Side-chain swaps in a minibinder against a Pseudomonas aeruginosa TolC family protein

The site on this TolC family protein from Pseudomonas aeruginosa posed a problem of mixed chemistry. Its helices displayed greasy side chains among arginines, glutamates and glutamines, so a partner had to cover nonpolar surface while accommodating the polar groups beside it. The starting design, a minibinder of 92 residues, met the site with its first and fourth helices.

Target sequence: LKSARDAKGLRDQRTYVPRKRSESPMSKSFGKGRRMARCTAQAKWSADAMQRDIRRQLQNLFDNGDTLRWREQSLTQQVTESEQVGELYREQFEVGRRDVIDLLNVQRERFEAERQLINLRIERKRIEYRAAAQVGLLGPLLENRLNHGS

Starting binder sequence: SHKDQARMLFELVKIVAKKFGNKEAQEILEEVEDSFDDMSIEEQLKVLKKALKKAMKDAEGKGSKKHRKRMELLRILAELIEELQAQAELLD

Modelled complex:
């Protein structure tokens, strides 16, 4: 007959399972005190976990931002070099030493580098906004932690 | 700047139109040559697209062995004009 408890349900109204014994008064009183202390510890643990997650996300954002900053310097130099090559090719075209396809391909290369630079600057802005948002989440967590953990 | 890129495309379309003898495209560019740098980027792109459309229509009608090379150059120019427009829209 006890198997009805696991069978659940299908046995359905018989699935009362398992845990329906009353506890002693001392156990209830002791459990209430421990349950209150456990709830407070769980709240502190959850806040600590959230703070660690936010700090980890901030570290990743800063590392990505540093990488993109270096790439932006490199792409800016690449754009400058493409402009200089384009001017050289244009001069060579004027004296008959370059074909028009060379001019077009140099400009294609320049425009592609400029697009990459624009997209990278946009992504750097997104990282800045996301980092600011994460910093904003930290304030309440740190304030709450100081009030409870001191 | 985008204005510098537009000026470069203006010169390239003019060179290609002259190379293939497209008089309509050349006339479009000559008509605005003195005022082109003062136009907004949107107006500049419209002029470039108009000239390129005429050059491409003329190229489609010829069907010669030079057709493949002409269409390749015009397709690259169209690609660059669309790229400039996309970049200008990102900054708006």
């Amino acid at each position: 007959l006890k198997s009805a408890r696991d069978a659940k349900g299908l046995r359905d109204q018989r699935t009362y399972v398992p845990r329906k014994r009353s506890e002693s008064p001392m156990s209830k009183s002791f459990g209430k005190g421990r349950r209150m202390a456990r709830c407070t510890a769980q709240a502190k643990w959850s806040a600590d976990a959230m703070q660690r997650d936010i700090r980890r996300q901030l570290q990743n954002l800063f590392d990505n931002g540093d990488t993109l900053r270096w790439r932006e310097q490199s792409l800016t130099q690449q754009v400058t070099e493409s402009e200089q090559v384009g001017e050289l090719y244009r001069e060579q075209f004027e004296v008959g030493r370059r074909d028009v396809i060379d001019l077009l391909n140099v400009q294609r290369e320049r425009f592609e580098a400029e697009r990459q630079l624009i997209n990278l600057r946009i992504e750097r802005k997104r990282i800045e906004y996301r980092a600011a948002a994460q910093v904003g989440l930290l304030g309440p967590l740190l304030e709450n932690r100081l009030n409870h953990g001191s | 700047s985008h204005k510098d890129q537009a000026r470069m495309l203006f010169e390239l379309v003019k060179i290609v139109a002259k190379k293939f003898g497209n008089k309509e495209a050349q006339e479009i560019l000559e008509e605005v040559e003195d005022s082109f740098d003062d136009m907004s980027i949107e107006e500049q792109l419209k002029v470039l697209k108009k000239a390129l459309k005429k050059a491409m229509k003329d190229a489609e009608g010829k069907g010669s062995k030079k057709h493949r090379k002409r269409m390749e150059l015009l397709r690259i120019l169209a690609e660059l004009i669309e790229e400039l427009q996309a970049q200008a829209e990102l900054l708006d």

Each round tested one or two swaps on the parent, meaning the best design up to that point. All structures, and all gains, losses and ties, were computational estimates rather than measurements.

Round 1. The swap Leu90→Lys changed a residue near the end of the binder's fourth helix that had packed against target Ile118 and Ile122. The predicted effect was strongly negative, and the parent was kept. The model could no longer place the binder reliably. Lysine probably suited the isoleucines poorly because its charged tip is costly to withdraw from water.

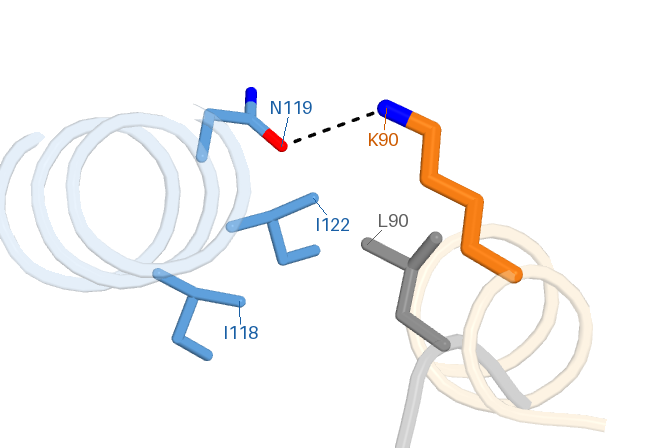
Binder Leu90→Lys near target Ile118, Asn119 and Ile122, with the old side chain in gray, the new one in orange and target residues in blue. Only one of the repeated predictions is pictured each time, with dashes for its possible hydrogen bonds; some don't hold up in repeat predictions, and the text doesn't count them.

Round 2. Binder Leu77, in the fourth helix, rested on target Leu104 and underwent Leu77→Val. By the model, the variant was far less likely to bind, and it was dropped. No dependable complex emerged. Valine is nonpolar too, but it is shorter and less at home in a helix, so it may have failed to fill the space beside Leu104.

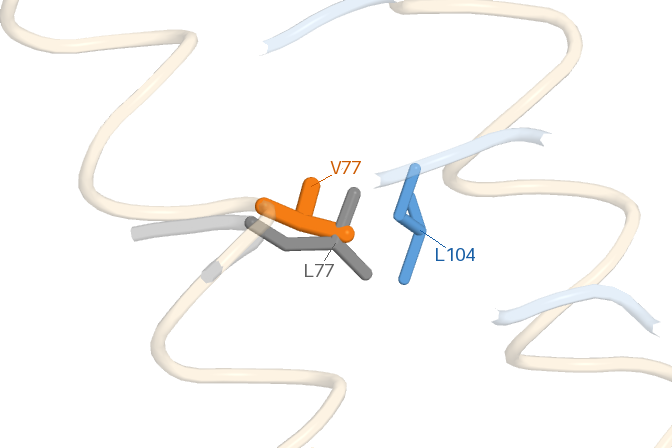
Binder Leu77→Val beside target Leu104.

Round 3. Leu73→Ile and Glu83→Gln were made together in the fourth helix. Leu73 had touched target Val100, Ile101 and Leu104, while Glu83 had lain against target Phe111 and Arg115, forming a salt bridge with the arginine. The pair had a large negative predicted effect and was discarded. Ile73 kept the same partners, but Gln83 lost Arg115 and only grazed Phe111. Poorer coverage there was a plausible cause, although isoleucine's different branching could also have contributed.

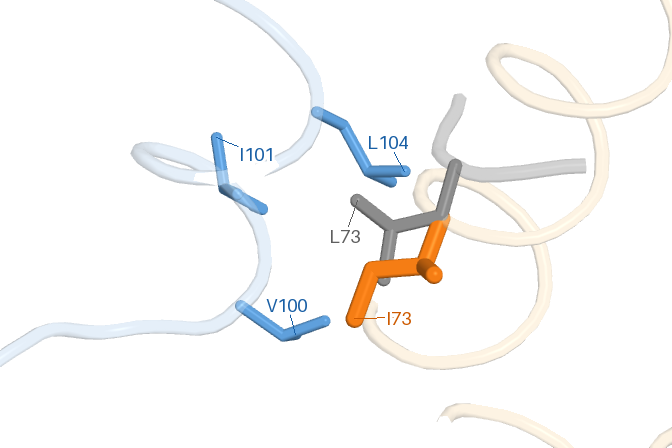
Binder Leu73→Ile with target Val100, Ile101 and Leu104.

Round 4. Gln85→Glu altered a fourth-helix residue that had no consistent contact with the target. The model judged this design more likely to bind, and it became the parent. Glu85 made no lasting contact either, so the interface did not explain the gain. An effect on the binder's own helix or overall charge was possible.

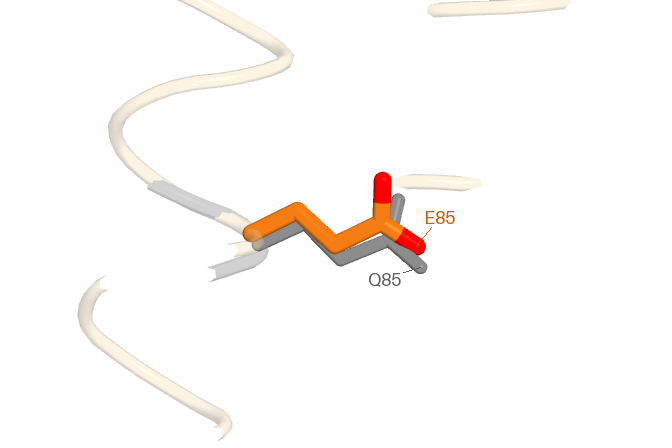
Binder Gln85→Glu, with no target residue close enough to be drawn.

Round 5. Leu80→His replaced a residue in the middle of the fourth helix that had nestled against target Gln107, Arg108 and Phe111. The predicted effect was sharply negative, so leucine stayed. The variant's position on the target was uncertain. A flat, polar imidazole was presumably a poor substitute for a hydrocarbon group tucked beside the phenyl ring.

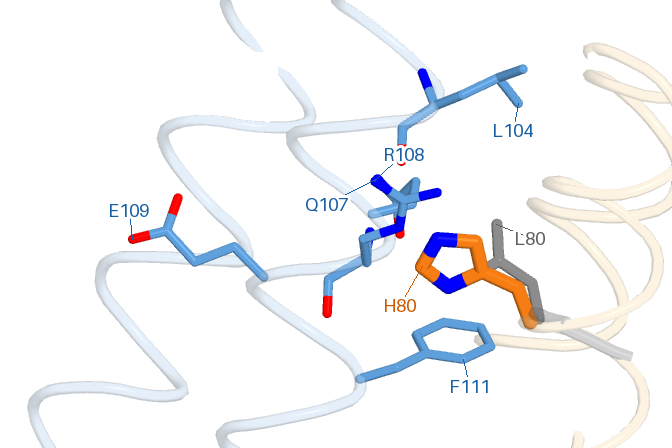
Binder Leu80→His, laid onto the earlier design's pose, with target Leu104, Gln107, Arg108, Glu109 and Phe111.

Round 6. In the binder's first helix, Met8 lay against target Gln107, and the swap was Met8→Phe. The resulting design was much less likely to bind, by the model, and was set aside. Phe8 touched target Gly86 as well as Gln107. Elsewhere, binder Gln5 reached target Arg110, binder Leu84 met target Phe111, and binder Lys19 formed a salt bridge with target Asp99, while binder Ile76 left target Arg108. These gains did not account for the decline, but the rearrangement suggested that a rigid ring shifted the helices where flexible methionine had fitted.

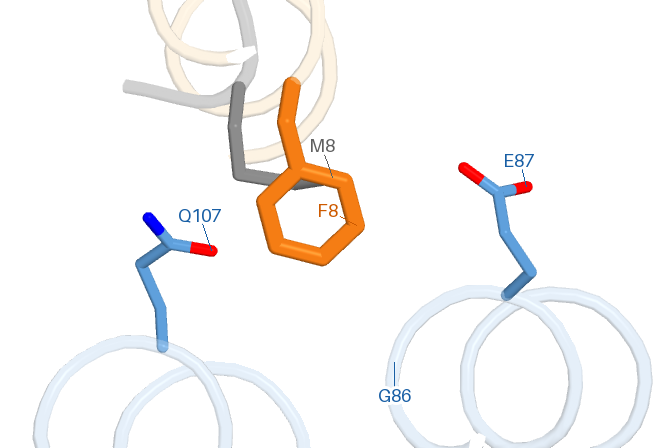
Binder Met8→Phe with target Gly86, Glu87 and Gln107.

Round 7. Ile15→Phe in the first helix was paired with Gln87→Met in the fourth. Ile15 had contacted target Phe93; Gln87 had leaned on target Arg115 and Ile118 and hydrogen-bonded to the backbone of target Phe111. The predicted effect was positive, and both swaps entered the parent. Phe15 spanned target Phe93 and Val100, and Met87 traded the hydrogen bond for packing along target Phe111, Glu114, Arg115 and Ile118. Binder Met8 gained target Phe111 and binder Glu72 gained target Ile101, while binder Leu9 lost Phe111 and binder Leu12 lost target Leu104 and Gln107. Broader nonpolar coverage probably helped, though neither swap could be credited alone.

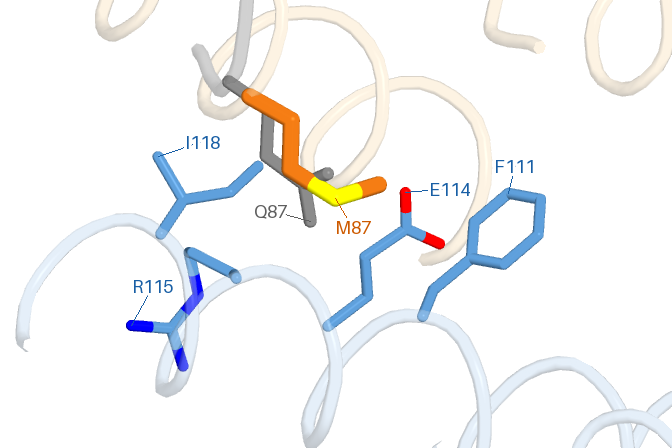
Binder Gln87→Met with target Phe111, Glu114, Arg115 and Ile118.

Round 8. The swaps were Gln5→Tyr and Met87→Arg. Gln5, early in the first helix, had touched target Phe111 and hydrogen-bonded to target Glu114, and Met87 had covered target Phe111, Glu114, Arg115 and Ile118. By the model, binding became far less likely, and neither swap was kept. No trustworthy arrangement of the complex was found. Arginine may have been repelled by Arg115, or tyrosine may have been too bulky; the round could not separate the two.

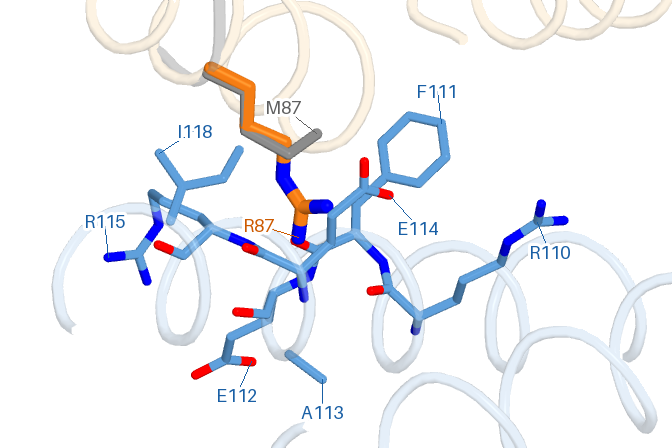
Binder Met87→Arg, laid onto the earlier design's pose, with target Arg110, Phe111, Glu112, Ala113, Glu114, Arg115 and Ile118.

Round 9. Glu72→Met and Leu90→Tyr sat toward opposite ends of the fourth helix. In the parent, Glu72 touched target Ile101, and Leu90 touched target Ile118, Asn119 and Ile122. Their joint predicted effect was heavily negative, leaving the parent unchanged. Met72 still met Ile101, and Tyr90 held both isoleucines but lost Asn119. Together with round 1, this hinted that binder position 90 preferred a compact aliphatic group, although Met72 could have shared the blame.

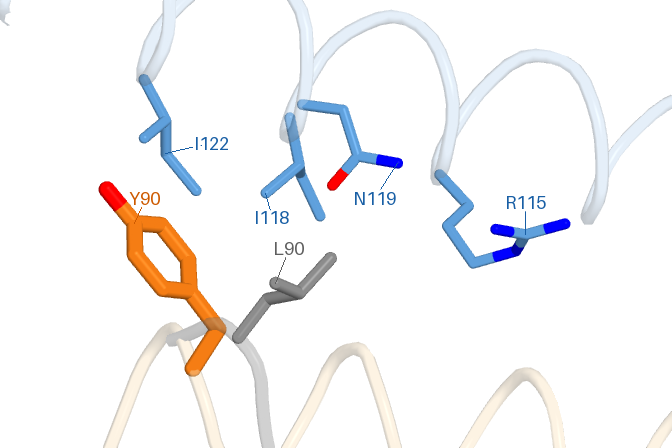
Binder Leu90→Tyr with target Arg115, Ile118, Asn119 and Ile122.

Round 10. Leu80→Asn returned to the binder leucine lodged against target Gln107, Arg108 and Phe111. The model rated the variant far less likely to bind, and it went no further. As with histidine, the binder had no well-defined placement. Asparagine resembles leucine in outline but ends in an amide, which pointed to polarity as a likely problem in both cases.

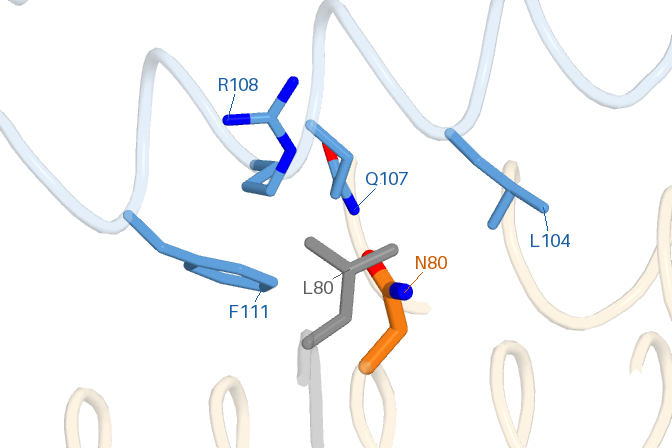
Binder Leu80→Asn with target Leu104, Gln107, Arg108 and Phe111.

Round 11. Leu77→Phe enlarged the binder side chain that rested on target Leu104. The predicted effect was negative, and Leu77 remained. Phe77 preserved the contact, and neighbouring binder Ile76 picked up target Ile101. Since both smaller valine and larger phenylalanine fell short, this position seemed to depend on leucine's size and shape as well as its greasiness.

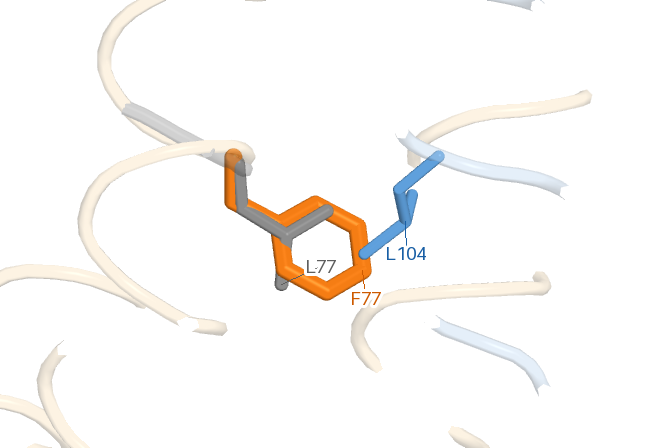
Binder Leu77→Phe beside target Leu104.

Round 12. Gln5→His changed the first-helix residue that packed on target Phe111 and hydrogen-bonded to target Glu114. The design was about as likely to bind as the parent, by the model, and the swap was not adopted. His5 reproduced both interactions. Histidine, like glutamine, can donate a hydrogen bond to a carboxylate, which probably made them interchangeable here.

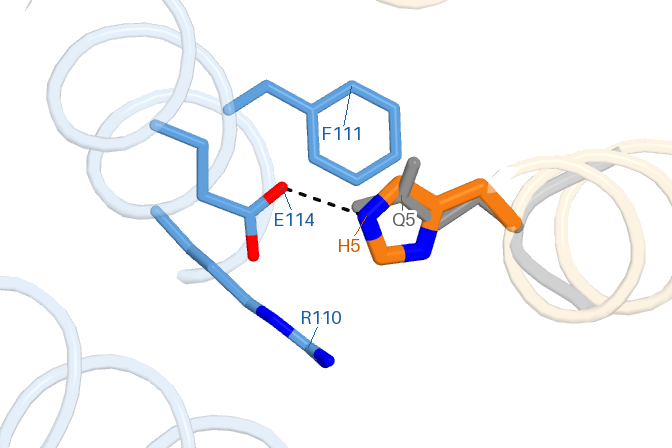
Binder Gln5→His with target Arg110, Phe111 and Glu114.

Round 13. Glu79→Ala and Leu80→Ile altered adjacent fourth-helix residues. Glu79 had formed a salt bridge with target Arg108, and Leu80 had packed against target Gln107, Arg108 and Phe111. The predicted effect was essentially neutral, so the parent stood. Ala79 scarcely reached Arg108, while Ile80 retained leucine's partners and added target Leu104. Binder Leu84 and Ala86 gained target Phe111 and Arg115, respectively, and binder Leu12 lost target Leu103. The salt bridge appeared dispensable and another aliphatic residue acceptable at 80, unless opposing effects had cancelled.

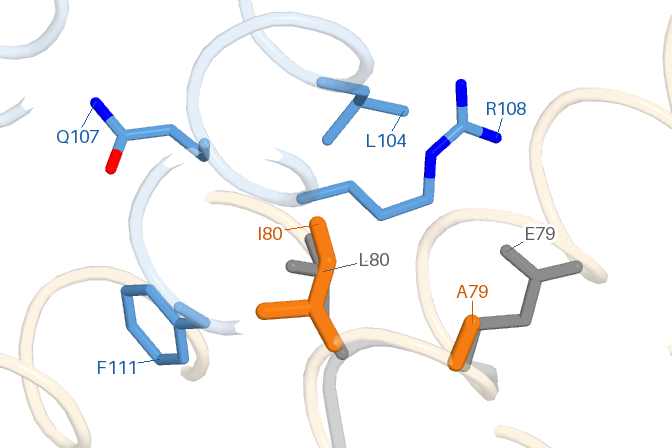
Binder Leu80→Ile and Glu79→Ala with target Leu104, Gln107, Arg108 and Phe111.

Round 14. Binder Glu72, which lay against target Ile101, received the swap Glu72→Asn. The modelled likelihood of binding hardly moved, and glutamate was retained. The shorter Asn72 only brushed Ile101, suggesting that neither this contact nor the negative charge contributed much.

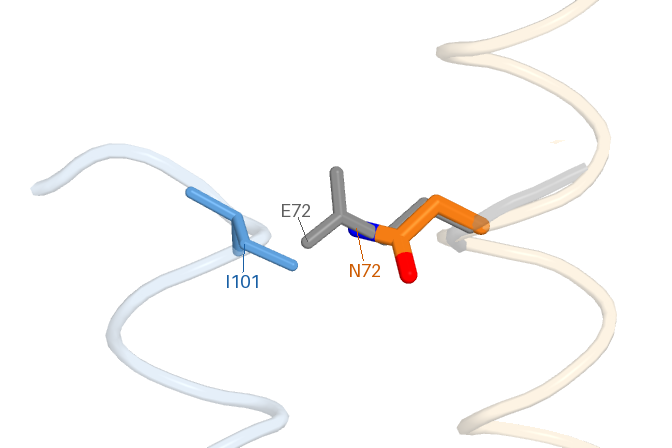
Binder Glu72→Asn beside target Ile101.

Round 15. Glu83→Ile replaced the binder glutamate that packed on target Phe111 and Arg115 and was salt-bridged to the latter. By the model, this variant was more likely to bind, and it took over as parent. Ile83 kept both packing contacts without the ion pair, and binder Leu84 now reached Phe111. The phenyl ring and the arginine's hydrocarbon stem apparently favored a nonpolar cover. That reading also fitted round 3, where glutamine had given up the charge without maintaining the packing.

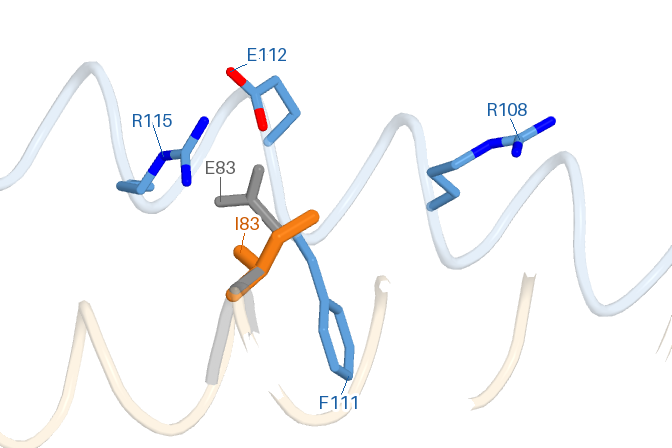
Binder Glu83→Ile with target Arg108, Phe111, Glu112 and Arg115.

Round 16. Met8→Tyr in the first helix accompanied Glu72→Leu in the fourth. Met8 had contacted target Arg90, Gln107 and Phe111, and Glu72 had contacted target Ile101. The predicted effect was negative, and both swaps were left out. Leu72 stayed on Ile101, and Tyr8 kept Arg90 and Gln107 but lost Phe111, as did binder Leu84. Binder Leu12 moved from target Phe93 and Leu103 to Leu104, binder Ile76 gained Ile101, and binder Lys69 formed a salt bridge with target Asp99. As in round 6, a ring at position 8 may have disturbed the fit, though Leu72 could not be excluded.

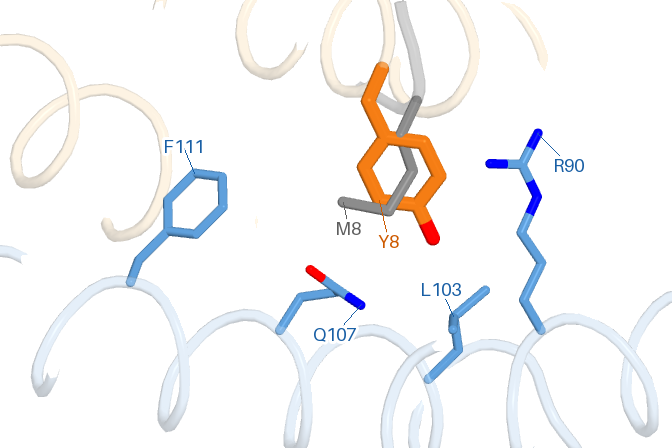
Binder Met8→Tyr with target Arg90, Leu103, Gln107 and Phe111.

The best design overall came from round 15 and carried Ile15→Phe, Glu83→Ile, Gln85→Glu and Gln87→Met. By the model, it was far more likely to bind than the starting design, and its interface was predicted with confidence.

Final binder sequence: SHKDQARMLFELVKFVAKKFGNKEAQEILEEVEDSFDDMSIEEQLKVLKKALKKAMKDAEGKGSKKHRKRMELLRILAELIEILEAMAELLD

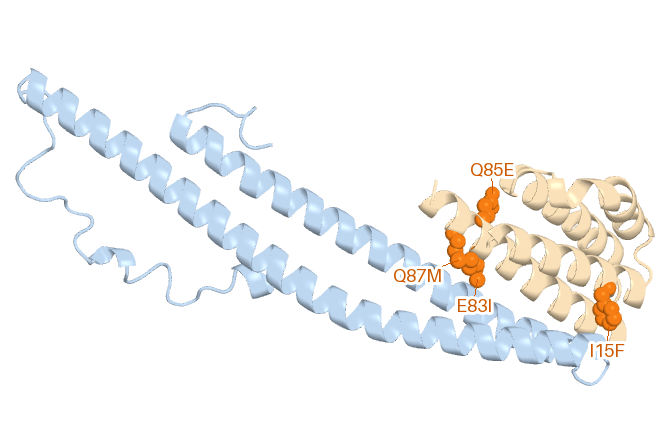
The whole final complex, with the target in pale blue, the binder in pale orange and the side chains that differ from the start as orange spheres.

The predictions favored a nonpolar stripe along the binder's fourth helix. Leu73, Ile76 and Leu77 covered target Leu104; Leu80, Ile83, Leu84 and Met87 gathered around target Phe111; and Leu90 and Leu91 met target Ile118. Leucine was preferred at binder positions 77 and 90, an aliphatic residue at 80, and isoleucine over glutamate at 83. On the first helix, the predictions favored flexible methionine at 8 and accepted either glutamine or histidine at 5, facing target Glu114. Phe15, over target Phe93 and Val100, was favored as a pair with Met87, and Glu85 for reasons the contacts did not reveal.

The model disfavored polar residues at binder position 80, lysine at 90, a smaller or larger residue at 77, and phenylalanine at 8. Tyrosine at 5, 8 or 90 and arginine at 87 were suspect, but were tested only alongside other swaps. Overall, the predictions favored closely fitted hydrocarbon packing over salt bridges to the target's arginines.